# Editing a minibinder against a cupin barrel protein

The target is a Cupin 2 conserved barrel domain-containing protein from Leucobacter sp. 7(1), and the sequence shown may be one domain of it. The binding site spans strands and loops, where glycines, prolines and other nonpolar residues lie among charged side chains. The binder is a helical miniprotein of 84 residues. All structures and binding outcomes here are computed predictions, and none comes from an experiment.

Target sequence: MGAAPPRVIGATPVAPPAGHTGKPDQISPTKGTMTLISLPTLHEELRAEAEAAGTPLARRHITAGARLQQLAIWLPAGGVLPEHGNPGEARLHILSGQVRFIEIGAERTHTLVAGDLFAVPDALHRVEADTESLLLLSFVPGAELHTPA

Starting binder: SRAEREAQRRFFEDFLDFLDAASAVLWRYRKAGKKDKKAKREIERELKSSPEFKRFRRSVEGSPDLLARFLEALDRSVRRVVLQ

Predicted complex (target, then binder):
């Protein structure tokens, strides 16, 4: 199976780090739950989150549909999304910056810049950011979570 | 089914948490510039002791082939950082 299981965070609240409350909290989108997301504002929020945490990336699940999932990913210059598989039928939109999408088996590199929309191949890959970048991954999960037969 | 989709979501969340933890460790070693087998062992030790790895390992315990493939991908990522 070439697709990774989907990510779902928007409809399933994430508990705050300050102890176990027994009730999950939902991380709200920048401009509301179901209608409008300001991507420039989200960029600023994710950068601030990463800088405050001292981490080389920040992510936010911004769509909680039953099928379609959308994940925003912020990377600093030199940041790397380590090697992983395709999560399903997926499109990667570069909202800001420049990255290299590197297919492992084919040894192919795609340089993607702001404004590009890329159909994610069904292959193991990693992403290396040449500059500070904001990515939007949109995908429909292809594989069900269960033991691959 | 709803139960299968929820299980997929939990698995995906565990996977992404592990990927984040791995990215953070690899970032530190990449910036430090260490390029040897000692660094490789240090990264592996740090990741395998992390709560993110332990949760991910539990979420794939029924899928040993999947775990093996992820560990192979991680090994390649680590080698890229510490070997060039």
């Amino acid at each position: 199976m070439g697709a990774a299981p989907p990510r779902v965070i928007g409809a399933t609240p994430v508990a705050p780090p300050a102890g176990h409350t027994g009730k999950p909290d939902q991380i709200s989108p920048t401009k509301g739950t179901m209608t409008l997301i300001s991507l420039p504002t989200l960029h600023e929020e994710l950068r601030a989150e990463a800088e405050a945490a001292g981490t080389p990336l920040a992510r936010r699940h911004i769509t909680a549909g039953a099928r379609l999932q959308q994940l925003a990913i912020w990377l600093p210059a030199g940041g790397v999304l380590p090697e992983h598989g395709n999560p399903g039928e997926a499109r990667l939109h570069i909202l800001s910056g420049q990255v290299r999408f590197i297919e492992i088996g084919a040894e192919r590199t795609h340089t993607l810049v702001a404004g590009d929309l890329f159909a994610v191949p069904d292959a193991l890959h990693r992403v290396e950011a040449d500059t500070e970048s904001l990515l939007l991954l949109s995908f429909v999960p292809g594989a069900e979570l269960h033991t691959p037969a | 089914s709803r139960a299968e989709r929820e299980a997929q979501r939990r698995f995906f969340e565990d996977f992404l948490d592990f990927l984040d933890a791995a990215s953070a460790v690899l970032w530190r070693y990449r910036k430090a510039g260490k390029k040897d087998k000692k660094a490789k062992r240090e990264i592996e030790r740090e990741l395998k002791s992390s709560p993110e790895f332990k949760r991910f390992r539990r979420s794939v315990e029924g899928s040993p082939d999947l775990l093996a493939r992820f560990l192979e991908a991680l090994d390649r990522s680590v080698r890229r950082v510490v070997l060039q």

The starting binder meets the target with two helices. On helix 1, D20 forms a salt bridge with target R59, and W27 rests against target P56, P76, G78 and G79. On helix 4, R76 pairs with target E83. Each trial edits the best binder so far, called the reference, and is compared with it.

## Trial 1: A24L

A24L, on helix 1, is predicted to improve binding. The alanine only grazes target P56, whereas leucine lies against both T55 and P56. The binder shifts, and its L16 gains contact with target L71. The larger nonpolar side chain probably fills space beside this loop. The edit is carried forward.

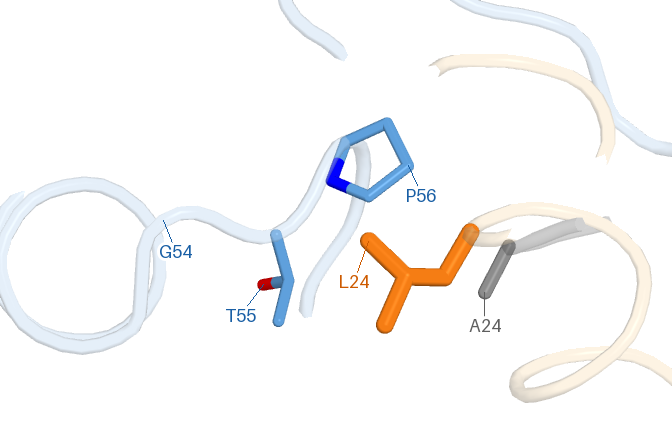
A24L beside target G54, T55 and P56, with the old side chain gray, the new one orange and target residues blue. The close-ups each come from a single predicted structure, whose polar contacts are dashed; the text follows the consensus of the predictions, so the two can differ.

## Trial 2: R69Y

R69Y, on helix 4, ranks far worse. The arginine has no stable contact with the target, yet with tyrosine the binder cannot be placed reliably. The contacts do not explain the loss, and R69 stays.

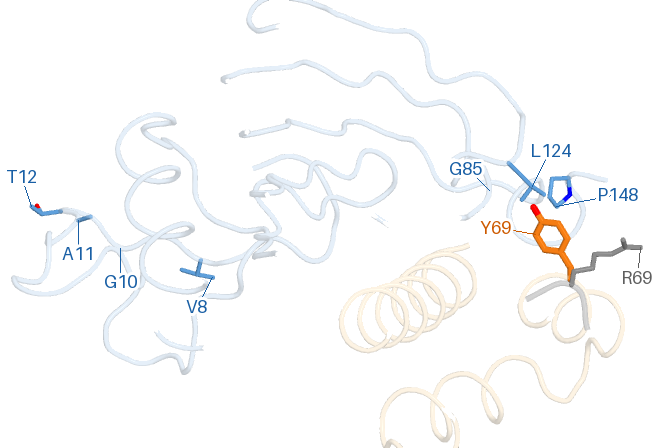
R69Y with target residues including G85, L124 and P148.

## Trial 3: L26M

The calculation disfavors L26M, on helix 1. Leucine brushes target P82, while methionine keeps no consistent contact in the shifted pose. A branched side chain may sit beside the proline ring more readily than a flexible one, although the original contact is faint.

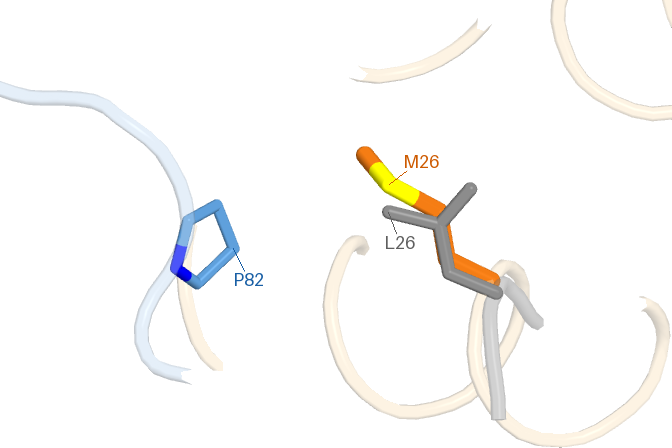
L26M beside target P82.

## Trial 4: F15S

F15S, on helix 1, is expected to hurt binding greatly. Phenylalanine leans against target H84, and the serine variant has no dependable placement. Replacing a large ring with such a short side chain may leave this part of the interface unsupported.

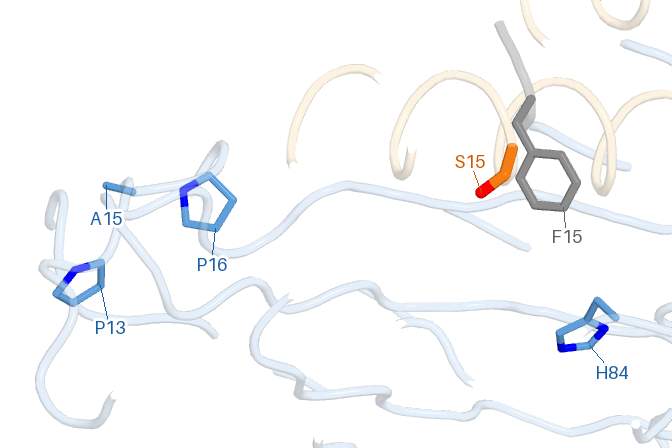
F15S with target P13, A15, P16 and H84.

## Trial 5: F11W/F12S

The helix 1 pair F11W/F12S comes out far behind in the prediction. Neither phenylalanine holds a steady target contact in the current reference. After a shift in pose, W11 meets target L145 and H146, while S12 only skims target F139 and P141. Serine may suit that nonpolar patch poorly, but the two effects cannot be separated.

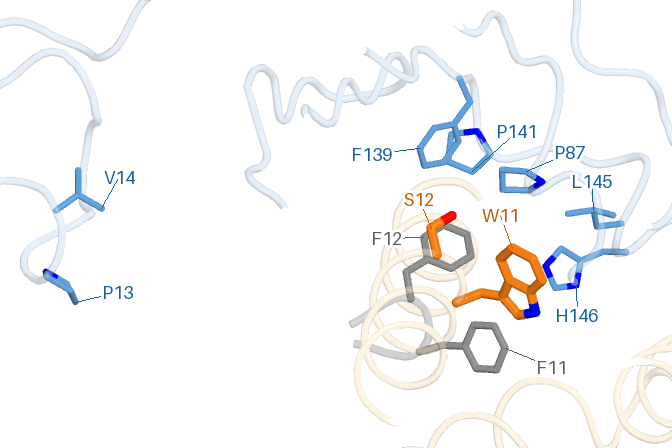
F11W/F12S with target residues including F139, P141, L145 and H146.

## Trial 6: R30Q

R30Q, on helix 1, ranks about level with the reference. Although the pose moves, glutamine preserves arginine's hydrogen bond to the backbone of target G78. This suggests that donating a hydrogen bond matters more here than carrying a charge. The reference keeps R30.

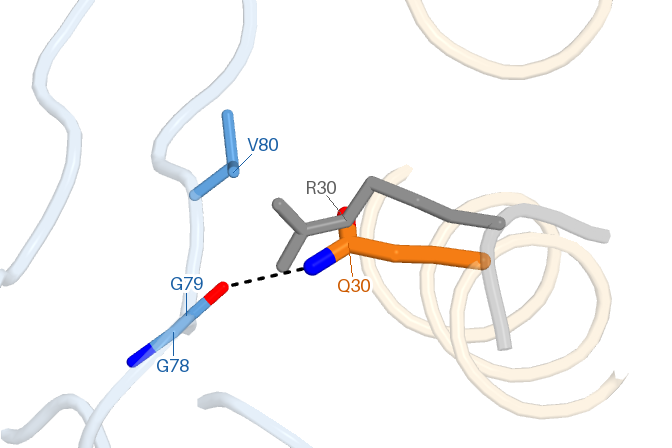
R30Q beside target G78, G79 and V80.

## Trial 7: L66I/A73L

L66I/A73L, on helix 4, is strongly disfavored by the calculation. In the reference, L66 contacts target V8 and A73 sits against target E83. The variant yields no trustworthy pose. Either the altered branching at 66 or the added bulk at 73 could be responsible.

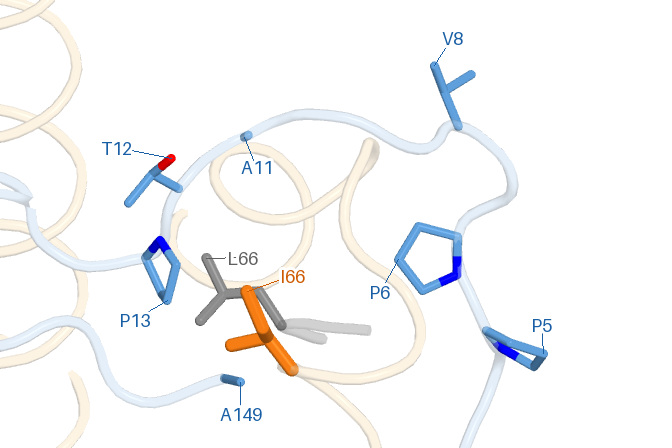
L66I with target residues including P6, V8 and A11.

## Trial 8: E4S/F15H

E4S/F15H, on helix 1, is predicted to impair binding severely. E4 has no regular partner on the target, while F15 touches target H84. With both replaced, the binder's position becomes uncertain. Suspicion falls on the contacting position, but this trial does not isolate it.

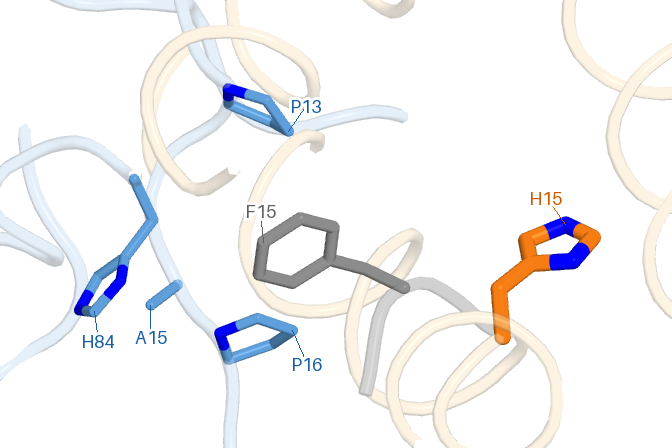
F15H laid onto the earlier design's pose, with target P13, A15, P16 and H84.

## Trial 9: R69F

R69F ranks far worse. Unlike arginine, phenylalanine reaches target L124, and the shifted binder also brings L26 against target P82 and R76 against target E83. These added contacts do not account for the outcome. Since both aromatic replacements fare badly, position 69 may need arginine's charge or flexibility.

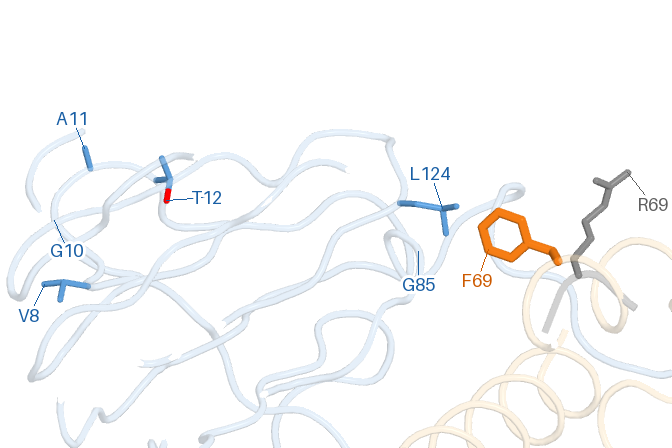
R69F with target residues including G85 and L124.

## Trial 10: D20K

The prediction puts D20K, on helix 1, far behind. Aspartate lies against target R59 and forms a salt bridge with it, whereas the lysine variant finds no convincing pose. The likely cause is charge reversal, which turns attraction to the arginine into repulsion.

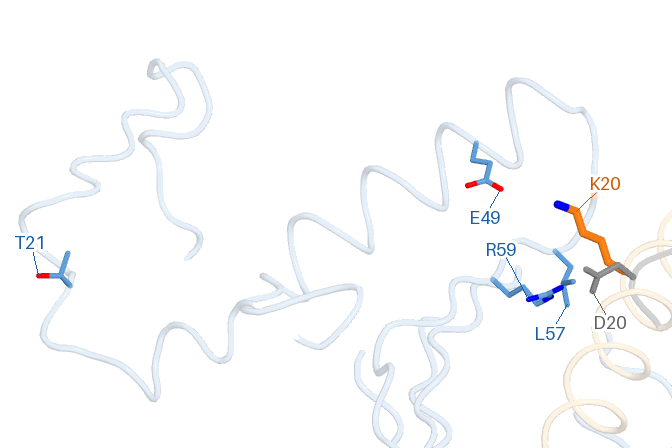
D20K with target T21, E49, L57 and R59.

## Trial 11: F18Y/S77E

F18Y/S77E is favored by the calculation. Position 18, on helix 1, makes no lasting target contact with either ring. On helix 4, S77 scarcely reaches target P82 and E83. Glutamate settles against both, hydrogen bonds to the E83 backbone and forms a salt bridge with target R126. As the pose adjusts, binder L26 also closes on target P82.

These gains plausibly outweigh the repulsion between E77 and the nearby target E83, though neither edit is tested alone. Both join A24L in the reference.

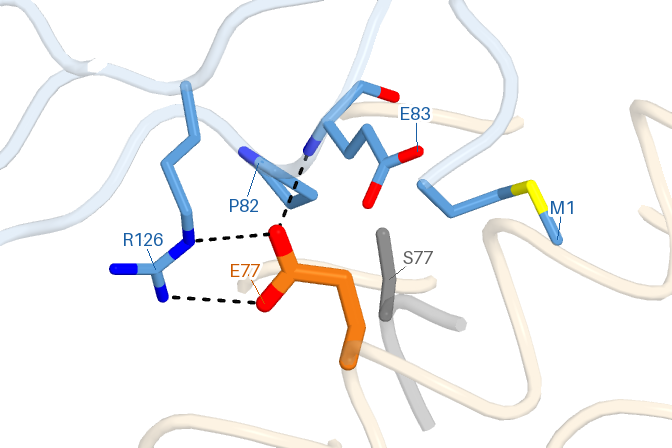
S77E with target residues including P82, E83 and R126.

## Trial 12: F15Q

F15Q comes out far ahead in the prediction. Phenylalanine's contact with target H84 gives way to a light touch on H84 and G85. The gains appear elsewhere as the binder moves: Q8 meets target P141, R9 hydrogen bonds to the backbone of target A66, and L24 rests against target T55.

Glutamine may let helix 1 seat better. Polarity alone is an unlikely explanation, since the serine and histidine variants rank far worse, albeit on an earlier reference and, for histidine, with a second edit. F15Q is carried forward.

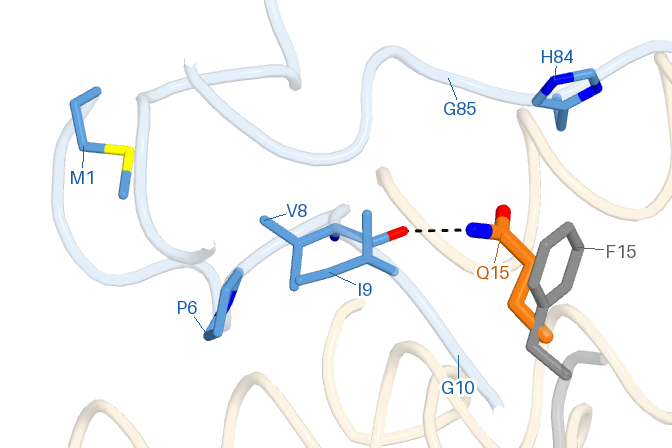
F15Q with target residues including H84 and G85.

## Trial 13: L26E

L26E is expected to hurt binding badly. Leucine's contact with target P82 is exchanged for contact with target V80 and a salt bridge to target R126. Binder A22 and S23 gain interactions in the shifted pose, but R9 loses its bond to target A66, L24 leaves target T55, and E77 no longer nestles against target E83. The new salt bridge appears to come at the expense of the wider fit.

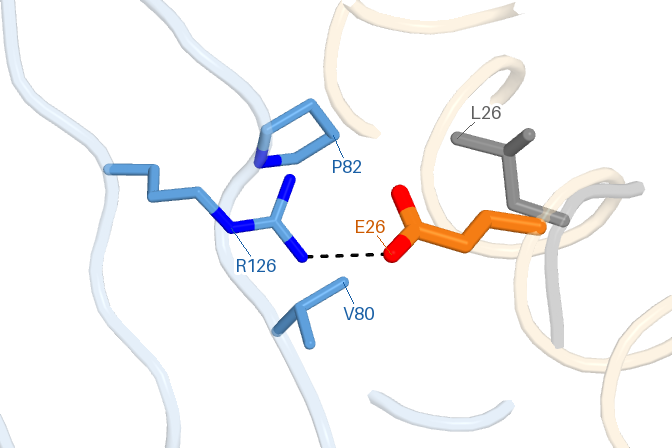
L26E beside target V80, P82 and R126.

## Trial 14: Q8E/A73L

With Q8E/A73L, the design ranks far worse. Q8, on helix 1, contacts target P141 and G142 and hydrogen bonds to the G142 backbone. Glutamate, whose charged side chain cannot donate a hydrogen bond, merely grazes target G142 and A143. L73 keeps alanine's contact with target E83 and adds L124, while binder L26 and R76 lose their close fit against target P82 and E83, respectively. Either edit could contribute.

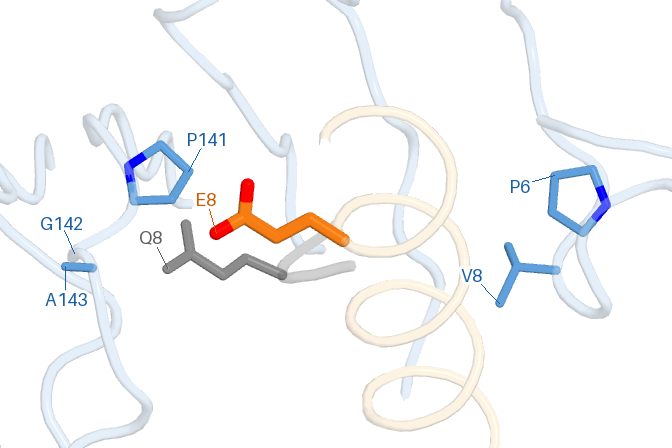
Q8E with target residues including P141, G142 and A143.

## Trial 15: D20Q

D20Q leaves predicted binding essentially unchanged. The salt bridge with target R59 becomes a hydrogen bond, and glutamine also touches target L57 and bonds to its backbone. The shift brings binder L66 to target H146 and loosens R76 from target E83. Neutral hydrogen bonding seems able to stand in for the charge pair. D20 is retained.

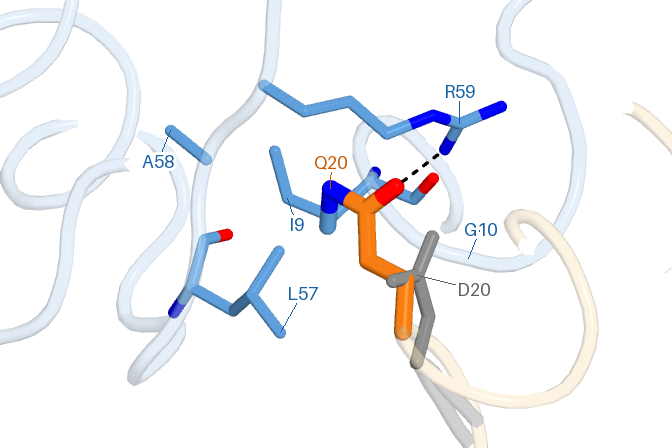
D20Q with target residues including L57, A58 and R59.

## Trial 16: L26E/A73L

The calculation strongly disfavors L26E/A73L. Position 26 again trades target P82 for V80 and a salt bridge with R126, and L73 extends past target E83 to L124. Binder A22 and S23 gain interactions, but Q8 slips off target P141 and E77 loses its bond to the backbone of target E83. Because L26E ranks far worse by itself, this pair says little about A73L.

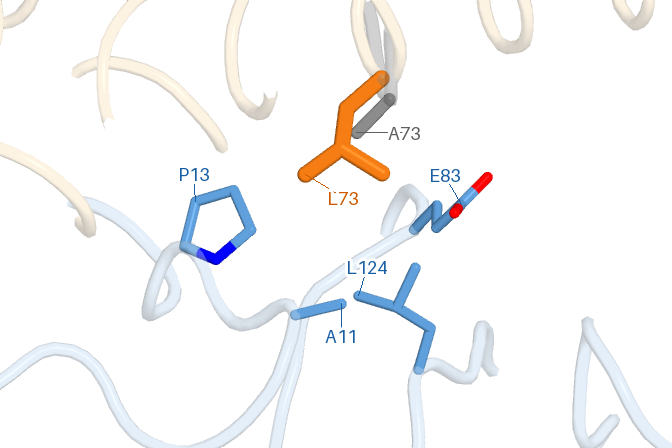
A73L with target A11, P13, E83 and L124.

## Trial 17: R76Y

R76Y, on helix 4, is predicted to impair binding sharply. Tyrosine still lies against target E83 and also reaches I104, but it cannot form arginine's salt bridge to E83. The binder moves, and R9 loses its bond to target A66. Extra nonpolar contact apparently does not repay the lost charge pairing.

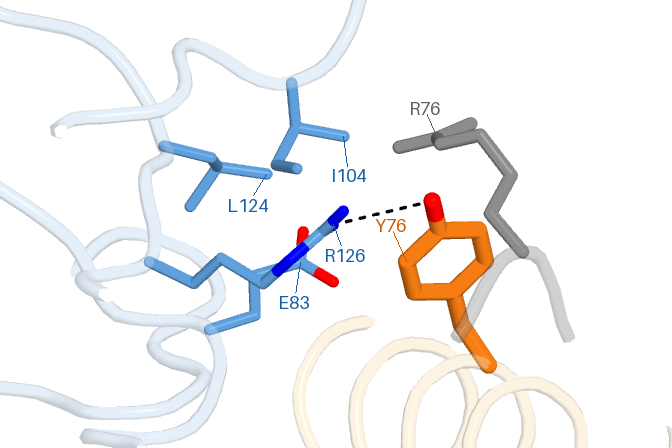
R76Y with target E83, I104, L124 and R126.

## Trial 18: D65R/A73L

D65R/A73L, on helix 4, comes out behind in the prediction. Neither residue at 65 engages the target consistently, and L73 again adds target L124 to its contact with E83. In the altered pose, binder S23 leaves target P82 and bonds to the backbone of target V80. The contacts point toward position 73 without settling the matter.

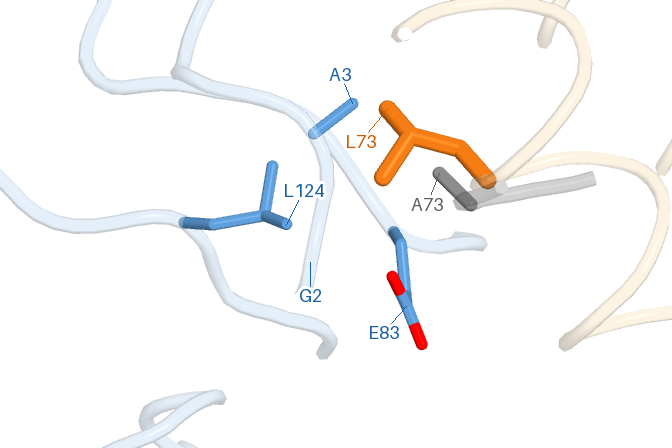
A73L with target G2, A3, E83 and L124.

## Trial 19: A73L

A73L alone ranks far worse. Leucine touches target L124 as well as E83, but the pose shifts and binder Q8 loses contact with target P141. Alanine's small size probably lets helix 4 approach closely without displacing the rest of the binder. This edit could explain the losses in the pairs containing it, so L66I and Q8E remain unjudged. The milder loss alongside D65R has no clear explanation in the contacts.

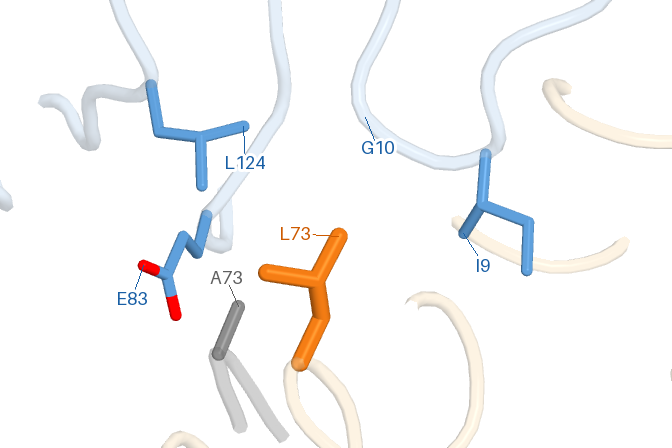
A73L with target I9, G10, E83 and L124.

## The resulting design and what the target wants

The best design is the reference from trial 12, carrying F15Q/F18Y/A24L/S77E. It ranks far better than the start, and its interface is predicted with confidence.

Final binder: SRAEREAQRRFFEDQLDYLDAASLVLWRYRKAGKKDKKAKREIERELKSSPEFKRFRRSVEGSPDLLARFLEALDREVRRVVLQ

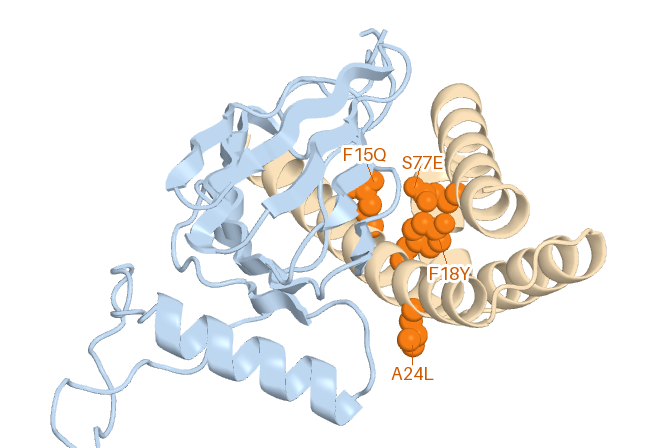
The whole final complex, with the target pale blue, the binder pale orange and side chains that differ from the start as orange spheres.

Along helix 1, the predictions favor nonpolar side chains against the target's prolines, notably leucine at 24 beside target P56 and leucine at 26 beside target P82. In the final model, binder F12, L16, L19 and W27 extend this surface, while Q8 and R9 bond to the target's backbone, though none of these is edited alone. Glutamine is the favored choice tried at 15. Position 20 accepts aspartate or glutamine opposite target R59, and position 30 accepts arginine or glutamine at the backbone of target G78.

On helix 4, the predictions favor a small residue at 73 and complementary charges nearby: arginine at 76 for target E83, and glutamate at 77, introduced together with Y18, for target R126.

They disfavor lysine at 20, serine at 15, methionine or glutamate at 26, leucine at 73, and the aromatic rings tried at 69 and 76. Several of these add a contact and still rank far worse, so a new interaction is best judged by how the whole modelled interface responds.